User: The target is a HIT domain-containing protein from Pseudomonadota: MAWACAVCGFSLGKPIASLEASELCFVSDRRFPGRCVLTLREHATELFEASVTARQAFTEDMSRAARAIKLAVGAFKMNYEILGNADPHVHCHLIPRQLDEPNPRVPAWLHPQPQADLDEASARRIKDRIRELLDTGDKG

The starting antibody Fv, with heavy (HC) and light (LC) chains each numbered sequentially, is: VH: QVQLQQSGPELVRPGASVKISCKASGYNVKKSAINWVKQRPGQGLEWIGWILLNSGYTKYNEKFKGKATLTVDKSSSTAFMQLSSLTSEDSAVYFCATWTDTDEEYWGQGTTVTVSS VL: DIVMTQAAFSNPVTLGTSASISCRSSKSLDNENGNIVIYWYLQRPGQSPQLLIYRDSNRASGVPDRFSGSGSGTDFALRISRVEAEDVGVYYCGQISNGVRTFGTGTKLELK

Backbone model:
């Protein structure tokens, strides 16, 4: 189901799942297959302005989503980027990093190539795998 | 109770600027956005942009960049819209509207701007 | 940019019967086109718009259950069962995506 912030209308990416406090969405990015964005449902422009309950749940959602993404694509490391200079609504980019990418030990924003879409079949396969891994890990 | 109170009607000359206001009360204004909407006589609704009362962050319809400027006075929970270089096409009723954090919307009463020589 | 299109007038209806207001988007609103959310509004003569339906099919607070929203892809409808005199006005669909709001062109509901 599509979601956008009731206050500012913010949304980013294509839906994967609704978590405890967050919406998990897929961002097609050939540089980092499996890249997602996790958006806090409560409207806040800084983490410290979110309610304690929402902030805590956001962190747990982040951990659950990152684990599912890492397993789905076999990443050696997950990057977590909470910036917001252009879109202030609290969201976290979840970026899986691979040892065989061009510069695996530098920040994701230093990637030598521009963002380009991942092929449709790969994107669908990865999204489906992430959903599956979230379902099996949600028993906890 | 939630209220959006808009400033009164404006009669202005072509080429001038006008600034209208929208005062918000009765809910958590620190987590609210004020949207501005244009409606010309006998025509539909056009979204102009929004501003966050707490921070002053804005987003604009590209069509209205350069025409409309949104600002906020945080201490009075009042949003402002300035329209510049007015022409007869700017004659309209301008509404402000806000969502609450419960997905409810509230609309101001509208401010009529008439651009006439 | 997403364009939302409505016919300018509905078929005239008799009080107590049902009406349907149609809305078409220029892009499909399913998952493969991102997060696009549909709203419905009523504007009665001389009044500000009133939210009727939010997030596709949810009725806003205080809106009677005779109003319902439906649709998928590019085709959406607001259904009004048992039309009452107070339902006369202009109906707008609207969408929100990535913080950008777009209204439909508006459909006037007329009584016979």
């Amino acid at each position: 189901m599509a979601w956008a912030c009731a206050v500012c209308g913010f949304s980013l990416g294509k839906p994967i799942a609704s978590l405890e406090a967050s919406e998990l969405c897929f961002v097609s990015d050939r540089r980092f297959p499996g890249r997602c964005v996790l958006t806090l449902r409560e409207h806040a422009t800084e983490l410290f302005e979110a309610s304690v309950t929402a902030r805590q749940a956001f962190t747990e959602d982040m951990s659950r989503a990152a684990r599912a993404i890492k397993l789905a694509v076999g990443a050696f490391k997950m990057n977590y980027e909470i910036l917001g200079n252009a879109d202030p609504h609290v969201h976290c980019h979840l970026i899986p990093r691979q040892l065989d990418e061009p510069n695996p030990r530098v920040p994701a924003w230093l990637h030598p190539q521009p963002q380009a879409d991942l092929d449709e079949a790969s994107a669908r396969r990865i999204k489906d795998r992430i959903r599956e891994l979230l379902d099996t890990g949600d028993k906890g | 109770q939630v209220q959006l109170q808009q400033s009164g009607p404006e009669l202005v000359r072509p080429g001038a600027s006008v600034k209208i206001s929208c005062k918000a009360s009765g809910y958590n204004v620190k987590k609210s956005a004020i949207n501005w909407v244009k409606q010309r006589p006998g025509q539909g609704l056009e979204w102009i942009g929004w501003i966050l009362l707490n921070s002053g962050y804005t987003k604009y319809n590209e069509k209205f960049k350069g025409k409309a400027t949104l600002t906020v006075d945080k201490s009075s929970s009042t949003a402002f819209m300035q329209l510049s270089s007015l022409t007869s096409e700017d004659s309209a009723v301008y509404f402000c509207a806000t969502w609450t954090d419960t997905d409810e919307e509230y609309w101001g009463q509208g401010t009529t701007v008439t651009v006439s020589s | 940019d997403i364009v939302m299109t409505q016919a300018a007038f509905s078929n005239p209806v008799t009080l107590g019967t049902s009406a349907s207001i149609s809305c078409r988007s220029s892009k499909s609103l399913d998952n493969e086109n991102g997060n696009i959310v549909i709203y419905w509004y009523l504007q009665r003569p001389g009044q500000s718009p009133q939210l009727l339906i939010y997030r596709d099919s949810n009725r806003a607070s205080g809106v009677p259950d005779r109003f319902s929203g439906s649709g998928s892809g590019t085709d959406f409808a607001l259904r009004i069962s048992r039309v009452e005199a107070e339902d006369v006005g202009v109906y707008y669909c609207g969408q929100i995506s990535n913080g950008v709001r777009t209204f439909g062109t508006g459909t006037k509901l007329e009584l016979k």

Reply: Every structure and binding change here is a computational prediction, unconfirmed by measurement.

User: Is swapping LC G to I at position 34 and G to S at position 99 favourable or unfavourable for binding?

Reply: Strongly favourable, by prediction. The starting design has no reliable placement on the target, whereas this mutant does: LC I34 makes a backbone hydrogen bond to target K14, and LC S99 rests against target F10. Replacing flexible glycines may steady both loops, though neither swap can be credited alone. This becomes the parent.

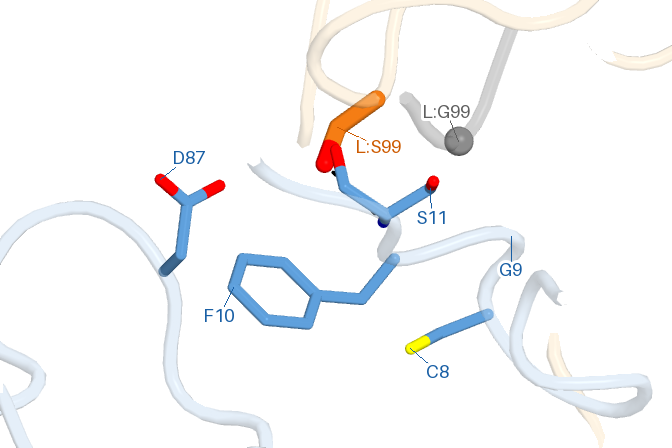
LC G to S at position 99 near target F10 and S11, with the old side chain gray, the new one orange and target residues blue. In every panel, a dashed line is a polar contact in that particular model; a bond that most other predictions lack is treated as absent in the text.

User: What affinity change is expected for LC R to K at position 101?

Reply: None to speak of is expected. LC R101 only grazes target C8 and G9, and lysine keeps the charge without making a lasting contact. HC Y57 and W99 gain packing against target T45 and V7, respectively, to no evident benefit. The parent stays.

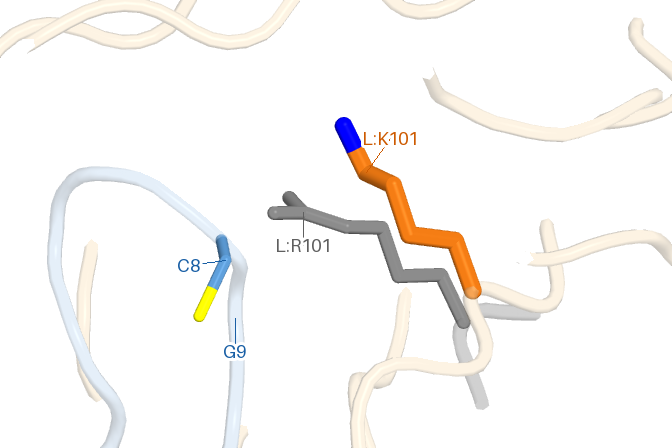
LC R to K at position 101, beside target C8 and G9.

User: Rate HC T to G at position 100 with LC E to K at position 32 as positive, negative or null for affinity.

Reply: Negative, most likely, with a large predicted loss and no dependable pose. In the parent, LC E32 forms salt bridges with R124 and K127 on a target helix, which would plausibly repel a lysine. HC T100 only brushes target A6, but glycine could loosen its loop. Neither swap is kept.

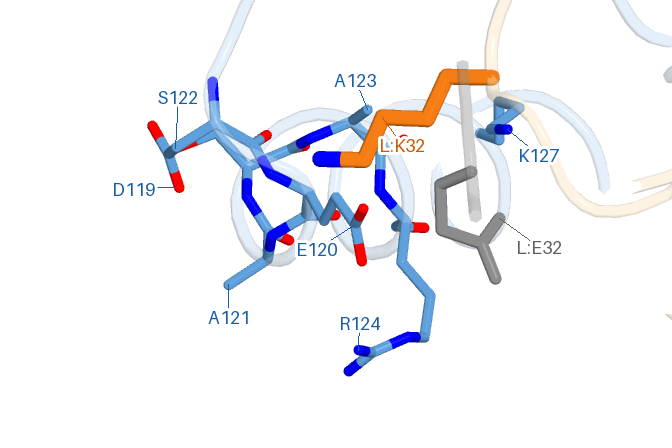
LC E to K at position 32, laid onto the parent's pose near target E120, R124 and K127.

User: I'm curious whether another mutant holds the target more firmly than the parent: HC A to M at position 33, plus LC L to Y at position 29, R to F at position 55 and D to G at position 56.

Reply: No, far less firmly in the prediction, which finds no convincing placement. In the parent, HC A33 sits against target V7, LC L29 makes a backbone hydrogen bond to target K14, and LC D56 skims target A2. LC R55 lies against target W3 and bonds to the backbone of A4. Methionine may crowd a small space, and phenylalanine cannot replace arginine's hydrogen bond, but the effects are inseparable. The parent stays.

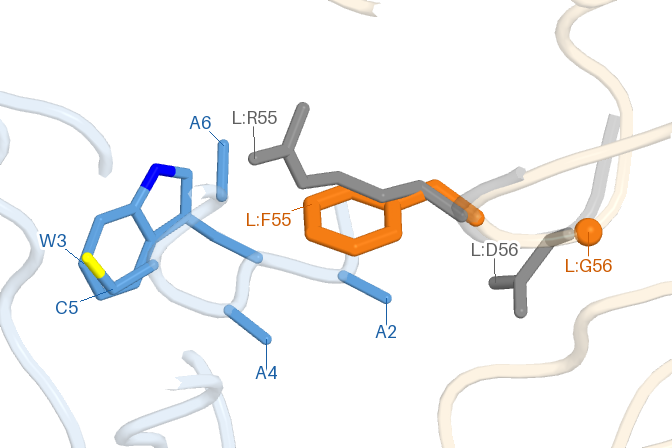
LC R to F at position 55 and D to G at position 56, laid onto the parent's pose near target A2, W3 and A4.

User: Could LC N to G at position 33 weaken the interaction?

Reply: Yes, it is predicted to weaken it greatly. LC N33 hydrogen-bonds to target S28 and the backbone of L118, and packs against S28 and D117. Glycine merely grazes target G13 and K14. LC L29 and N31 also lose their backbone bonds to target K14, and LC N31 its bond to target E120, suggesting that the asparagine positions the surrounding loop. The swap is dropped.

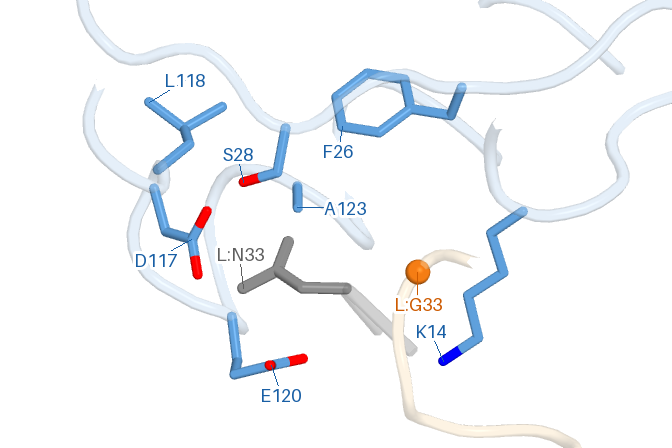
LC N to G at position 33, with target K14, S28, D117 and L118.

User: State whether HC D to Q at position 101 is favourable or unfavourable.

Reply: Favourable for predicted binding. HC D101 hardly reaches target A6, while the longer, uncharged glutamine packs against target A4. HC Y57 gains contact with target T45, and LC E32 and R55 gain hydrogen bonds to target E120 and A2, although HC W50 lets go of target C8. The benefit may come from reach, charge removal or these rearrangements. This is the new parent.

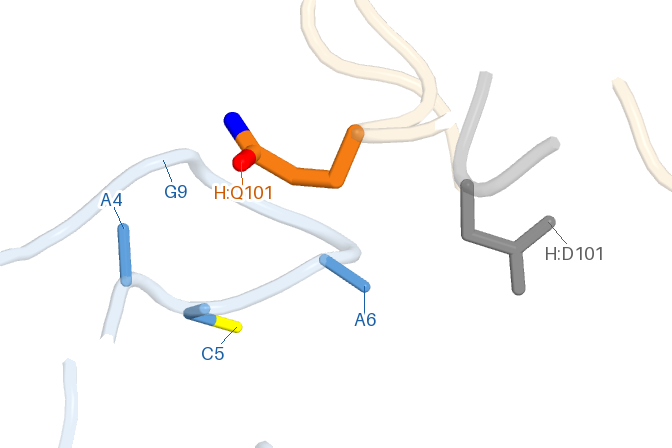
HC D to Q at position 101 near target A4 and A6, with the old binder laid onto the new pose.

User: What is the expected affinity change for HC L to M at position 52 with LC S to N at position 99?

Reply: Essentially none is predicted. HC M52 meets target C8 as leucine does. LC N99 retains the packing against target F10 and a hydrogen bond to the backbone of S11, though the bond between the two backbones goes. Both swaps preserve the general chemistry, and the parent stays.

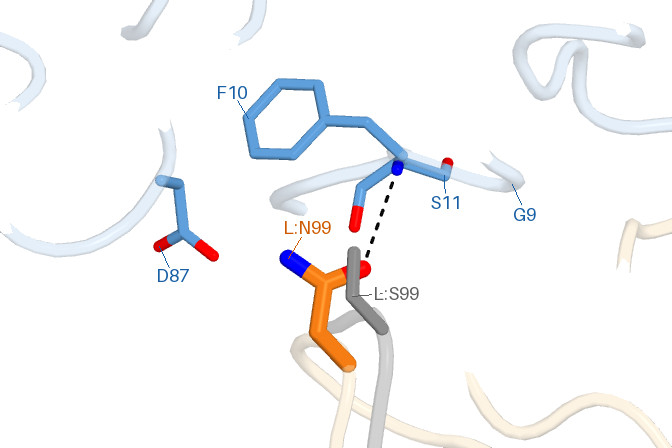
LC S to N at position 99, beside target F10 and S11.

User: How would you rate LC R to H at position 55 with S to R at position 99: positive, negative or null?

Reply: Strongly negative for computed affinity. LC H55 trades a bond to target A2 for one to A4 and packing against W3. LC R99 gains a salt bridge with target D87 but gives up serine's bonds to target S11, while LC E32 and N98 lose contacts with target E120 and L12. The bulky arginine may disturb the backbone pairing, though either swap could be responsible. Both are dropped.

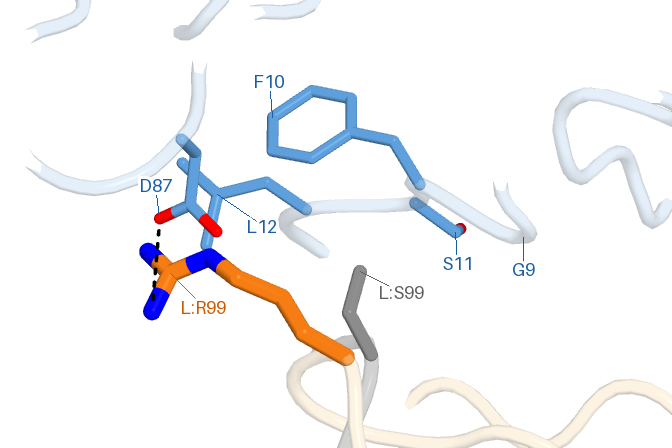
LC S to R at position 99, with target F10, S11 and D87.

User: Is the target bound more firmly with HC L to P at position 52, plus LC D to E at position 30, N to G at position 33 and N to F at position 98?

Reply: No, predicted binding is far weaker, with no trustworthy pose. Losing LC N33 is already very costly alone, which may suffice. The other swaps alter HC L52, which touches target C8; LC D30, which skims target E120; and LC N98, which contacts target L12 and bonds to the backbone of G13. Their own effects are unknown, and the parent stays.

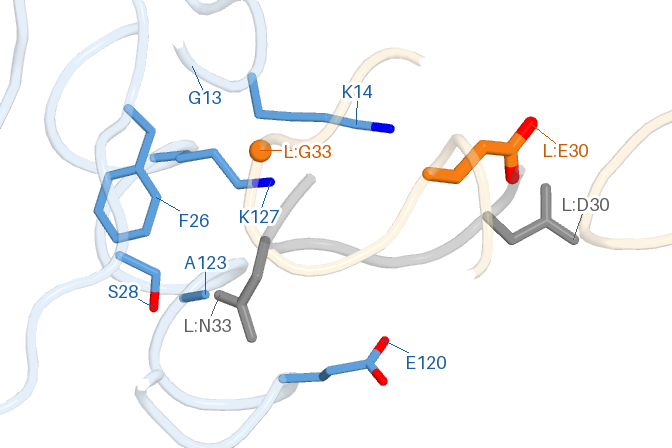
LC N to G at position 33 and D to E at position 30, laid onto the parent's pose near target K14, S28 and E120.

User: Could HC L to F at position 52 weaken the interaction?

Reply: Yes, weaker binding is predicted. Leucine contacts target C8, and the ring reaches H43 and T45 as well. HC W50 regains target C8, but LC E32 and R55 lose their hydrogen bonds to target E120 and A2. Perhaps accommodating the ring costs more than its packing returns. Leucine stays.

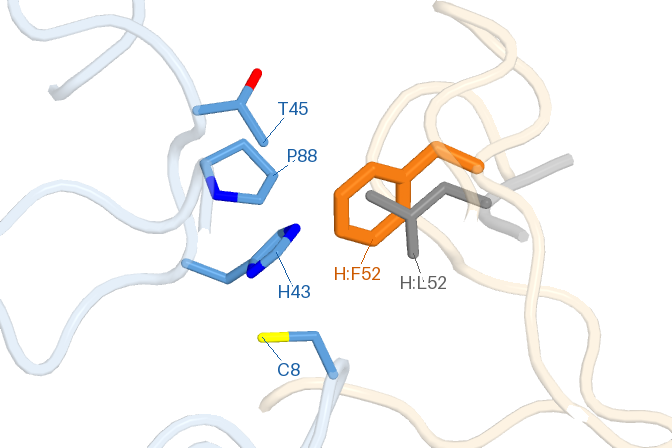
HC L to F at position 52, among target C8, H43 and T45.

User: Is LC R to K at position 55 favourable or unfavourable?

Reply: Neither; it looks neutral in the prediction. Arginine's hydrogen bond to the backbone of target A2 gives way to lysine packing against target M1. That bond seems dispensable, at least when a long, positive side chain remains. The parent is unchanged.

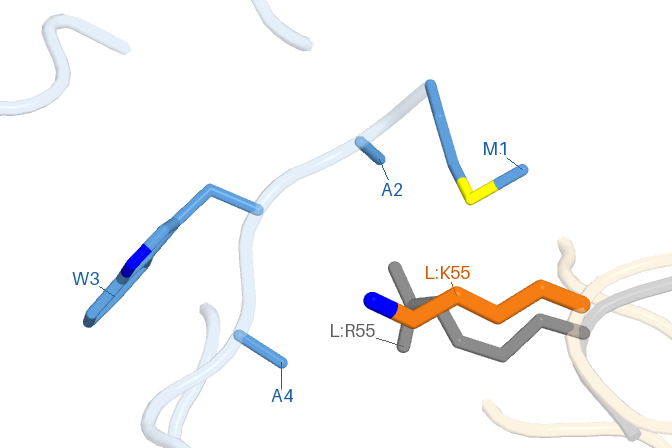
LC R to K at position 55, near target M1 and A2.

User: What affinity change is expected for LC N to K at position 31 with R to N at position 55?

Reply: A large predicted decrease. LC K31 loses the backbone bond to target K14, and LC N55 only brushes target M1, A2 and A4. The pose shifts, adding HC contacts but costing LC E32 its packing against target E120 and R124. Lysine beside target K14 may be repelled, or asparagine may be too short. Neither swap is kept.

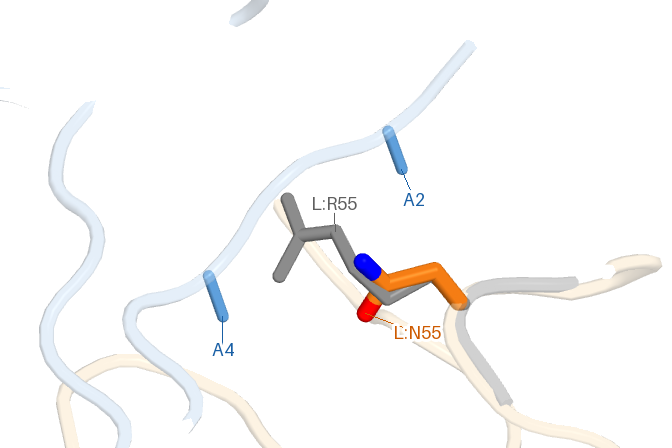
LC R to N at position 55 near target A2 and A4, with the old binder laid onto the new pose.

User: Rate HC W to T at position 99 with LC I to V at position 96 as positive, negative or null.

Reply: Positive, most likely, for predicted affinity. HC W99 scarcely meets target V7, whereas threonine packs against it and bonds to its backbone. LC V96 reaches target G9, where isoleucine has no stable contact. The pose shifts, and HC K31 gains a salt bridge with target E42, while HC W50 and LC N33 lose packing against target P88 and D117. Together, the smaller side chains may let this target loop settle closer. This becomes the parent.

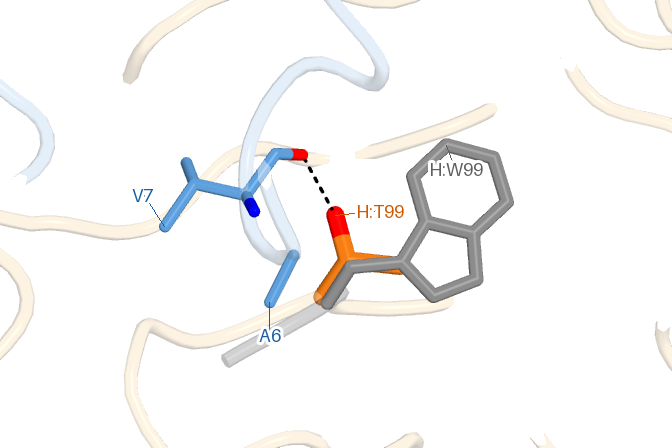
HC W to T at position 99 near target A6 and V7, with the old binder laid onto the new pose.

User: I'm curious whether binding is firmer with HC T to L at position 100, plus LC L to T at position 29, N to D at position 31 and N to S at position 35.

Reply: Yes, it is modelled as firmer. HC L100 still only grazes target A6 and V7, and LC T29 and D31 keep the backbone bonds to target K14. LC S35 retains contacts with target W3 and P15 but loses the bond to S11. LC R55 and N98 gain hydrogen bonds to target A4 and S11, while LC E32 and S99 lose bonds to target K127 and F10. Aspartate may suit the positive target K14, but the contacts do not clearly explain the gain. All these swaps are kept.

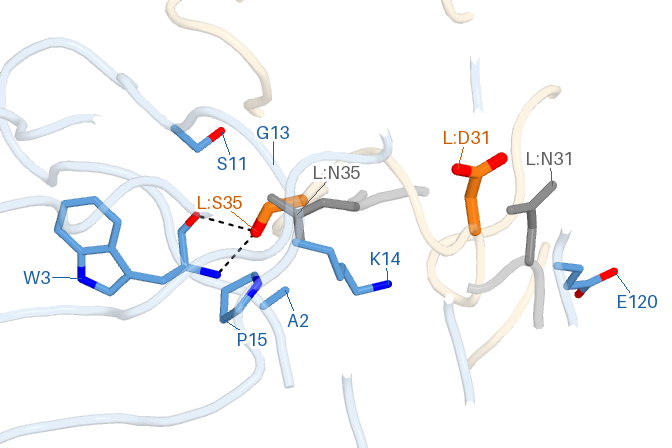
LC N to S at position 35 and N to D at position 31, with target W3, S11, K14 and P15.

User: Which design is best overall, and what does this target want?

Reply: That last mutant, which is predicted to bind far better than the start: VH: QVQLQQSGPELVRPGASVKISCKASGYNVKKSAINWVKQRPGQGLEWIGWILLNSGYTKYNEKFKGKATLTVDKSSSTAFMQLSSLTSEDSAVYFCATTLQTDEEYWGQGTTVTVSS VL: DIVMTQAAFSNPVTLGTSASISCRSSKSTDDENISIVIYWYLQRPGQSPQLLIYRDSNRASGVPDRFSGSGSGTDFALRISRVEAEDVGVYYCGQVSNSVRTFGTGTKLELK

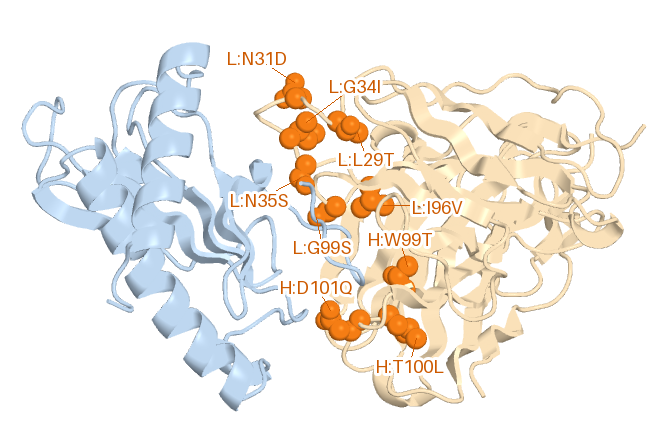
The final complex, with the target pale blue, the binder pale orange and side chains that differ from the start as orange spheres.

The predictions favour a binder that follows the target's N-terminal stretch with hydrogen bonds to its backbone. Compact residues suit target V7 to G9: HC A33 and T99, and LC V96 and S99, alongside the aromatic HC W50 against target C8. LC S35, V37 and R55 hold target A2 to A4, LC N98 bonds to target S11, and LC T29 and D31 make backbone bonds to target K14.

Complementary charges flank this core, with HC K31 at target E42 and LC E32 at target K127. Neutral, polar HC Q101 and aliphatic HC L52 meet target H43, and HC Y57 covers target T45 and P88. The predictions also favour keeping LC N33, although it shows no steady contact in the final pose, and arginine or lysine at LC position 55.

They argue most directly against glycine at LC position 33 and phenylalanine at HC position 52. Positive residues at LC positions 31, 32 and 99 also look best avoided, though that evidence comes only from combined swaps.